# Reshaping a minibinder against an acyl carrier protein

The binder covered two neighbouring patches on an acyl carrier protein from Streptomycetaceae: a helix with exposed leucines among glutamates, and a loop-rich stretch mixing hydrophobic and charged side chains. All structures and binding effects described here came from computational prediction, not from laboratory tests.

Target sequence: MTDTYDVIRSVLTTTFRIPDDEISPERTLEQLELDSLALAEFALILQERLEVRVDEEHATRATTLAQVTEHLDTLRAQSVTTP

Starting minibinder, 94 residues: QRLTADELEELFRRAGVSPSFLTEMFREYRQYRRRRRRRTGSTGPLDEAEIRELASSFQLSGEERRYFLQFLRTHEAGRARRERRWARRRRAAA

A model of the two together, with the target as the first chain:
């Protein structure tokens, strides 16, 4: 199973062009400059990559990448019937 | 004139644009940028001609096309703003 945080970091560096050294688990979505439209795109990409259904209602601008990782890990565990 | 992402989403909601249409707009945008990177190597901003070309890839009503163009311009502007902010932060930190 691919590590969720590594997928998040990869998407942020490639699609959103965030410098790798700006990315850490303690960073909030606001600190990464992700506005609502960018967050919607981020959610859709993660949904495809991790094969989960992502609900943006749980992510706020104060949400950290660690919290995003934990939430996605929970969703991945719930969708284990067909990885 | 520039809309924020929140203002754009509100306009979509008021116009009855479905979440599935937004999902398709993002999907088409990502596919276009992947092809562009493969063809040209460029990861920079889309220009106006590229924005119009991408918007023409859907069979859209006149109103839907107007919203898709606003989406593309707003999304590109947001991306550019983020890149400028990171450049400024890195200079200030150095």

On the target helix, L37 was surrounded by the binder's A5, E9, F26, F71, T74 and H75. Farther along binder helix 4, E83, W86 and several arginines met the target loops around R17 and E33. Each step was compared with the parent sequence, meaning the best design up to that point, and its swaps were discarded unless described as kept.

## Helix 4 and the target loops

Variant W86V+R89D behaved in the prediction as a severely compromised binder. In the parent sequence, W86 lay against target I18, P19, L32 and E33, while R89 formed a salt bridge with that same glutamate. The variant could not be placed reliably. Valine offers much less surface and aspartate could repel the target's acids, but the two effects were not separated.

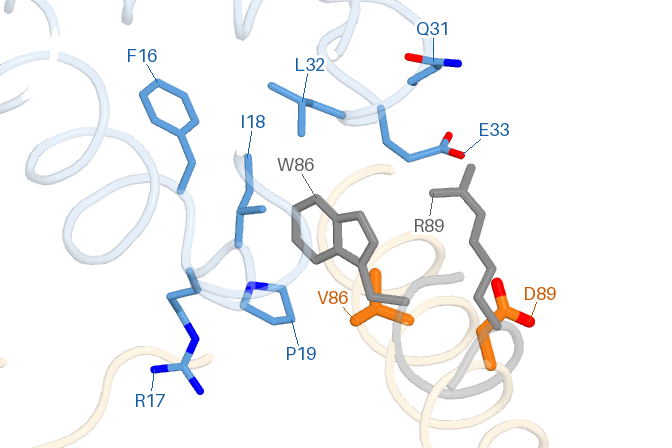
W86V+R89D laid onto the earlier pose near target I18, P19, L32 and E33, with old side chains gray, new ones orange and target residues blue. Here and below, any dashes link polar atoms that lie close in one sampled model; the description keeps to bonds found in a majority of the models.

Carrying E83F, the binder was greatly impaired in predicted binding relative to the parent sequence. Binder E83 had paired with target R17, and without it no dependable pose emerged. Phenylalanine cannot form that salt bridge, which this version of the binder may have needed.

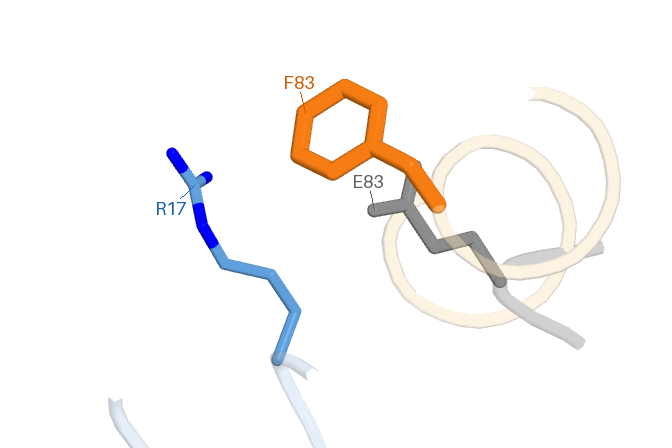
E83F beside target R17.

## Around target L37

With the parent sequence as the baseline, T74V raised predicted affinity. Both side chains touched target L37, and binder R85 stopped resting against target E33. Valine resembles threonine in shape but has a methyl in place of the hydroxyl, probably a better neighbour for leucine. The swap was kept.

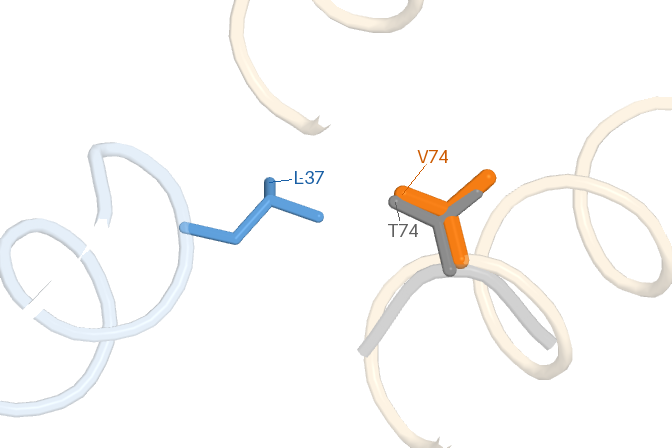
T74V beside target L37.

Once L22V+E64N+H75F+G78A was made, the modelled interaction was badly undermined. Binder F75 still touched target L37 and E41 but lacked histidine's hydrogen bond to the glutamate, and binder D6 lost its hydrogen bonds to target S36. The other swapped positions grazed the target at most. The missing polar contacts offered a plausible cause, though no swap was isolated.

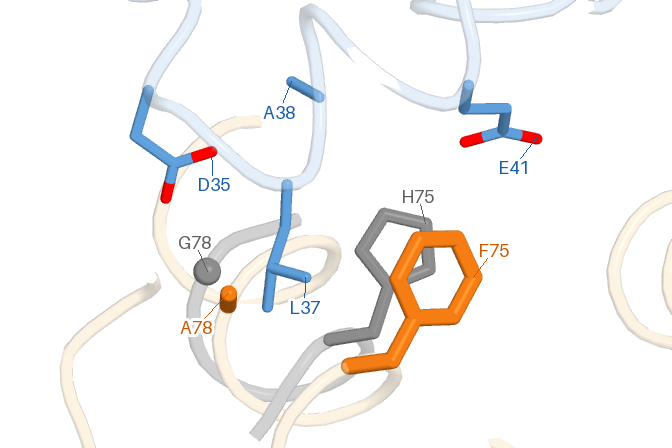
H75F+G78A near target D35, L37, A38 and E41.

Variant A5T+T23M+F26K+W86Q was predicted to behave about like the parent sequence, and was not kept. Binder F26 had spanned target L37, A40, E41 and L44, whereas lysine reached only L37. Binder T5 retained only target D35, binder Q86 only target P19, and binder M23 left target L44. The pose shifted, bringing binder Y29 and R30 into new contacts with the target helix, which may have offset the losses.

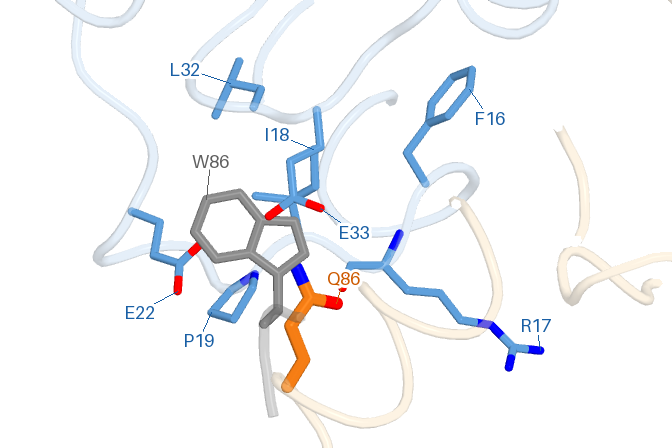
W86Q near target I18, P19, E22, L32 and E33.

## Around target R17

Carrying E83F, now alongside V74, the binder was again greatly impaired in computed binding. The salt bridge to target R17 was forfeited and no reliable pose was found, so the valine had not made this swap tolerable.

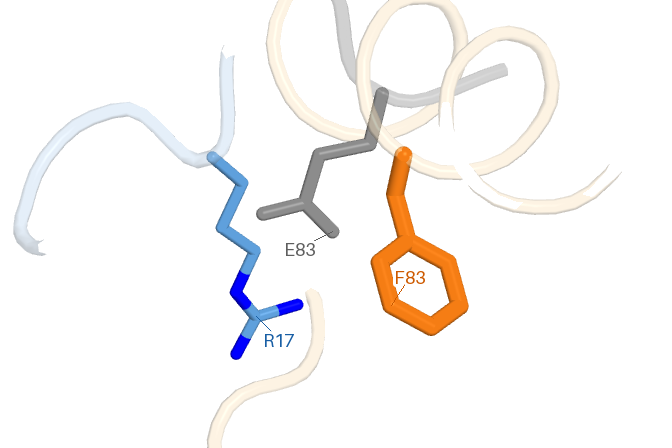
E83F and target R17.

Against the parent sequence, R79L+E83D sharply lowered predicted affinity. Binder R79 had hydrogen-bonded to the backbone of target T15, despite lying near the positive charge of target R17. Leucine simply leaned on that arginine, and the shorter binder D83 still formed the salt bridge. Binder helix 1 also lost contacts with target S36 and L37, so preserving the charge pair was evidently not enough.

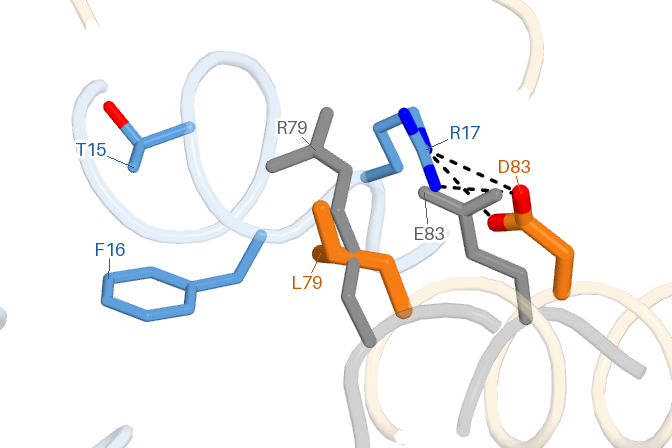
R79L+E83D near target T15, F16 and R17.

## The edge of helix 2

Once R27Q was made, the predicted interaction was weakened. Neither side chain at binder position 27 touched the target steadily, so local contacts did not explain the result. Farther away, binder T43 lost its hydrogen bond to target R17 and binder W86 parted from target I18.

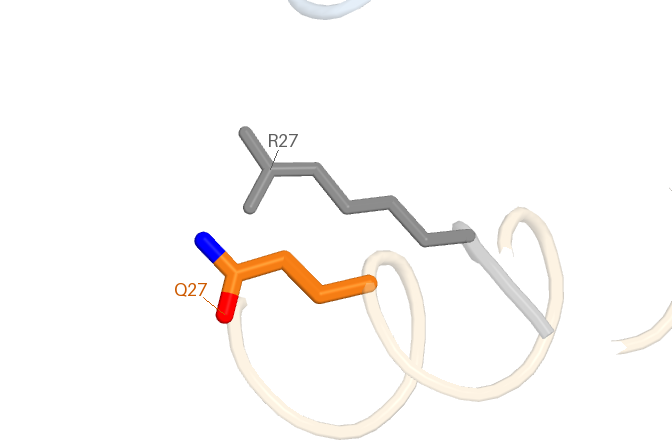
R27Q on the binder, with no target residue close enough to draw.

## The patch between target P19 and E33

Variant L3P+F26L+E83F+W86F behaved as a far poorer binder in the prediction. Binder L3 had made no steady contact, but the other swaps altered the aromatic residue on each patch and removed the salt bridge to target R17. With no trustworthy pose, the damage could not be apportioned.

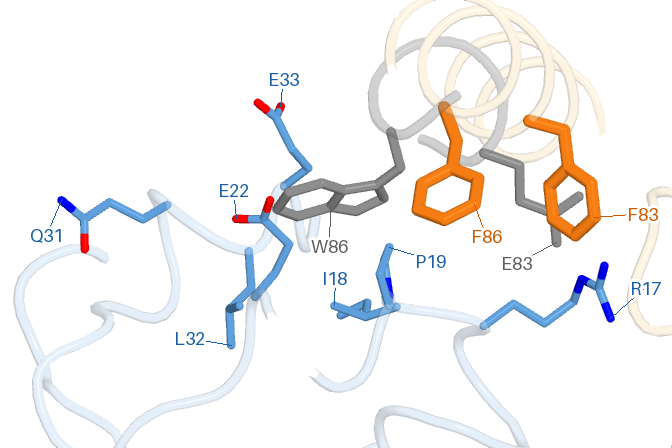
W86F+E83F laid onto the earlier pose near target R17, I18, P19 and E33.

Carrying W86F alone, the binder was impaired in predicted binding relative to the parent sequence. Tryptophan had covered target I18, P19, E22, L32 and E33, while phenylalanine reached only R17 and P19. Binder D6, T43 and R79 also lost hydrogen bonds. In this background, the smaller ring apparently failed to settle across the patch.

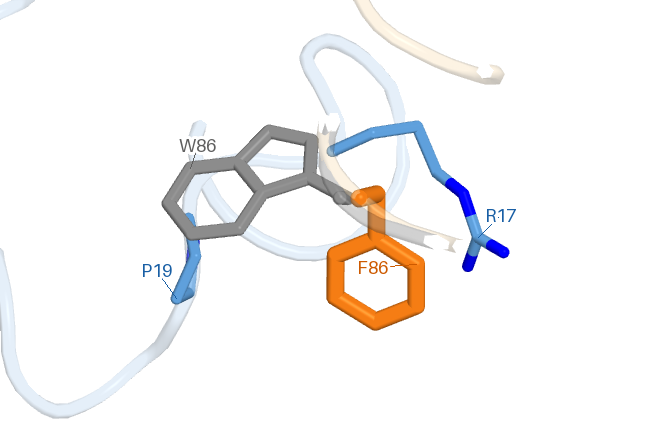
W86F near target R17 and P19, with the old binder laid onto the new pose.

With the parent sequence as the baseline, E9L+E83F+W86F+R89K raised predicted affinity. Binder L9 touched target S36 and L37 as glutamate had, but offered a hydrophobic side chain where there had been negative charge facing an acidic target. This time binder F86 covered the whole patch once held by tryptophan. Binder K89 paired with target E22 instead of E33, and binder F83 had no steady partner. Binder R82 gained a hydrogen bond to the backbone of target F16.

All four swaps were kept. E83F and W86F had each been harmful alone, so their effects depended on context. E9L may have compensated, but it was never tested separately.

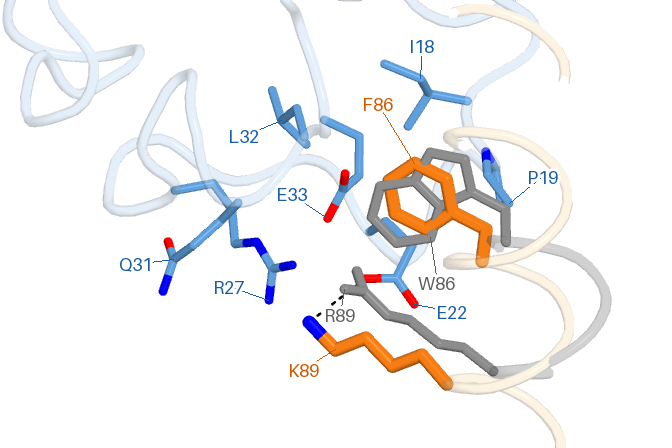
W86F+R89K near target I18, P19, E22, L32 and E33.

Once Q31A+K89R was made, the modelled interaction was strengthened. Binder position 31 had no steady contact before or after. The restored arginine held on to target E22, regained target E33 and hydrogen-bonded to the backbone of the target's own Q31. Its broad guanidinium group can engage several partners, a likely benefit, although the alanine may also have contributed. Both swaps were kept.

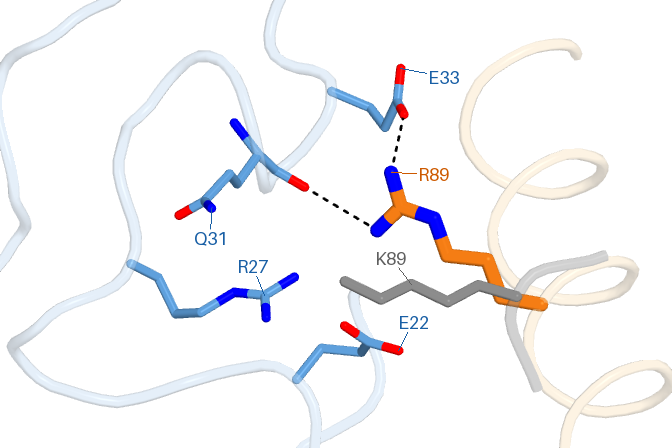
K89R among target E22, R27, Q31 and E33.

## The target helix and its flanking loops

Variant S20A+F26L behaved computationally as a severely compromised binder. Binder position 20 stayed out of steady contact, and L26 touched target L37, A40, E41 and L44 just as phenylalanine had. Elsewhere, binder D6 lost a backbone hydrogen bond to target S36, and binder R82 no longer lay against target F16 and I18. Leucine may have fitted the surface differently, but the contacts at the swapped positions did not explain so large a drop.

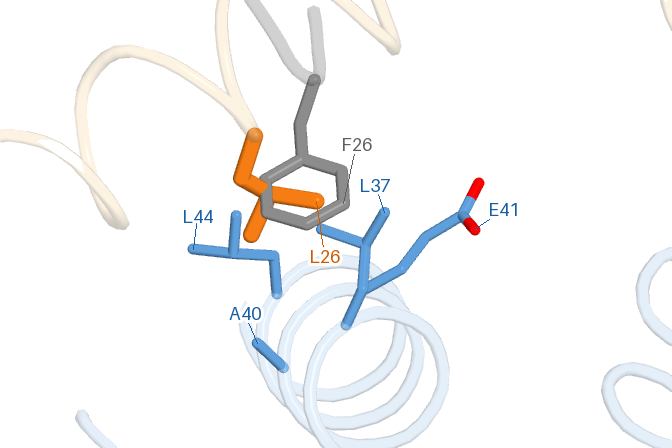
F26L against target L37, A40, E41 and L44.

Carrying A5L, the binder was greatly impaired in predicted binding. Alanine had nestled against target D35 and L37, and the leucine variant found no convincing placement. There was probably too little room for a long side chain.

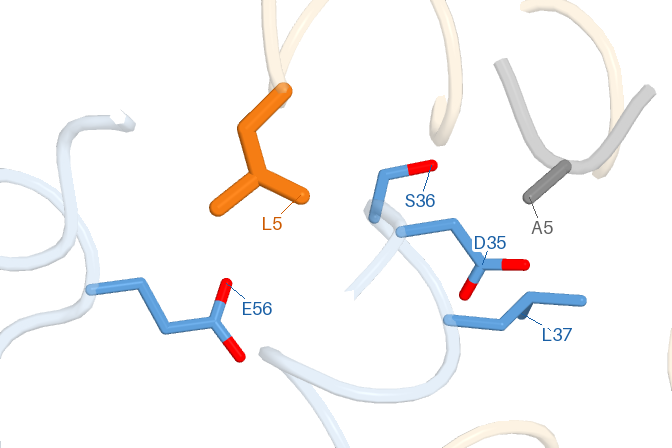
A5L laid onto the earlier pose near target D35, S36 and L37.

Relative to the parent sequence, L8G+T43I+R79Y+R89K lowered expected affinity. Binder K89 paired with target D21 and E22, giving up arginine's links to target E33 and Q31. Binder Y79 hydrogen-bonded to target R17 instead of the T15 backbone, while binder I43 touched that arginine without the earlier backbone hydrogen bond. Glycine removed a faint contact with target L37 and may have loosened binder helix 1. Any of these could have contributed.

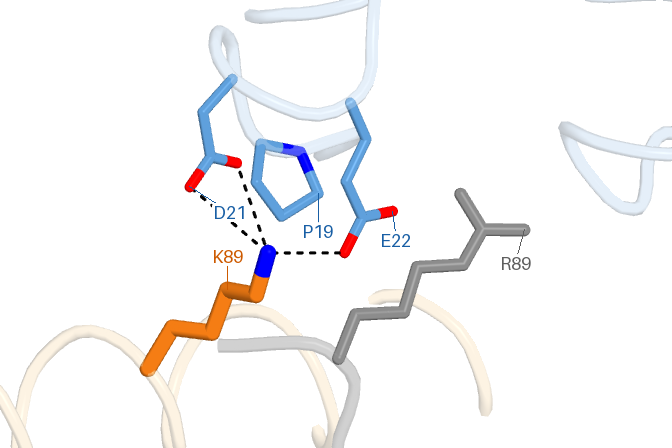
R89K near target P19, D21 and E22, with the old binder laid onto the new pose.

Once A5R was made, the predicted interaction was badly undermined. Alanine's contacts with target D35 and L37 gave way to an uncertain pose, even though arginine might in principle pair with the aspartate. Together with the leucine result, this pointed to size as the problem.

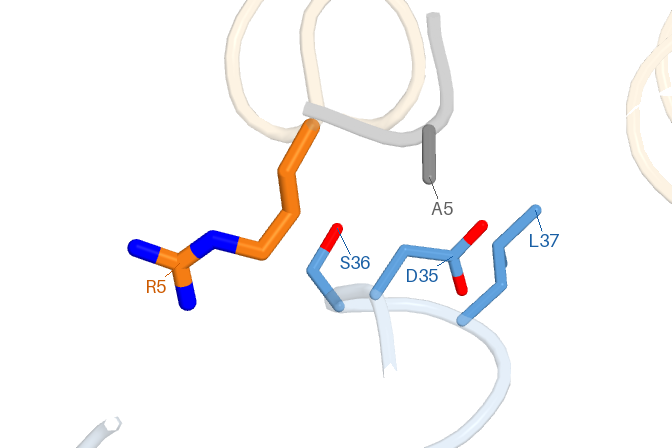
A5R laid onto the earlier pose near target D35, S36 and L37.

Variant F26N+Y29H+H75M+F83K behaved as a compromised binder in the prediction. Binder N26 reached target E41 and L44 but no longer L37 or A40, and binder M75 touched target E41 without histidine's hydrogen bond. Binder F83 had by now settled against target R17, whereas K83, like H29, had no steady partner. Thinner coverage of the target helix was one plausible cause.

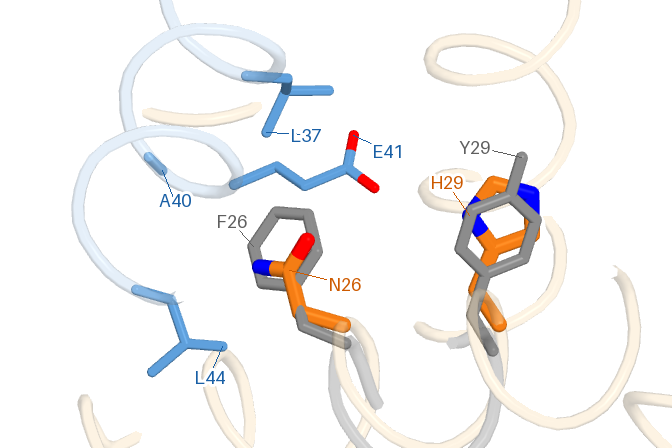
F26N+Y29H near target L37, A40, E41 and L44.

## The whole interface

The best design carried E9L+Q31A+T74V+E83F+W86F, with position 89 back to arginine. It was predicted to bind far better than the start, with a confidently modelled interface.

Final sequence: QRLTADELLELFRRAGVSPSFLTEMFREYRAYRRRRRRRTGSTGPLDEAEIRELASSFQLSGEERRYFLQFLRVHEAGRARRFRRFARRRRAAA

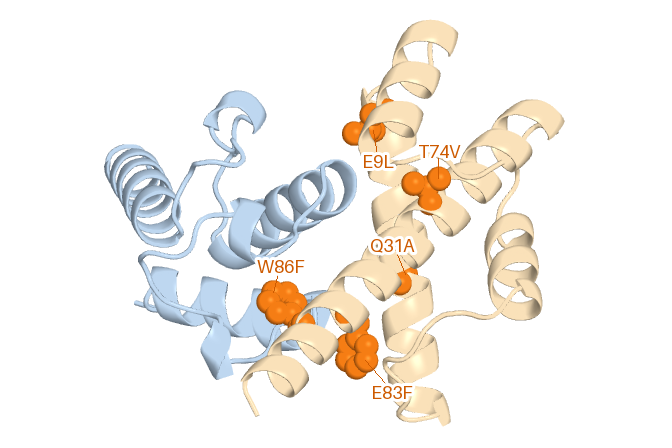
The final complex, with the target pale blue, the binder pale orange and side chains that differ from the start as orange spheres.

The predictions favored a largely hydrophobic collar around target L37, built from binder A5, L9, F26, F71, V74 and H75. Within it, valine at 74 was the only gain traced to a single swap. Polar contacts bordered the collar, joining binder D6 to target S36 and R61, binder H75 to target E41, and binder R30 to target E48. On the target loops, the favored design placed an aromatic ring at binder position 86 over target I18, P19 and L32, with binder arginines 85, 89 and 90 meeting the nearby acids.

The predictions argued against bulky residues at binder position 5 and against the binder swap R27Q. Replacing binder F26, H75 or R79 never came with a gain, though each was changed only alongside other swaps. Phenylalanine at binder position 83 or 86 was best avoided as a lone swap, and was favored only in a combination that also placed leucine at position 9.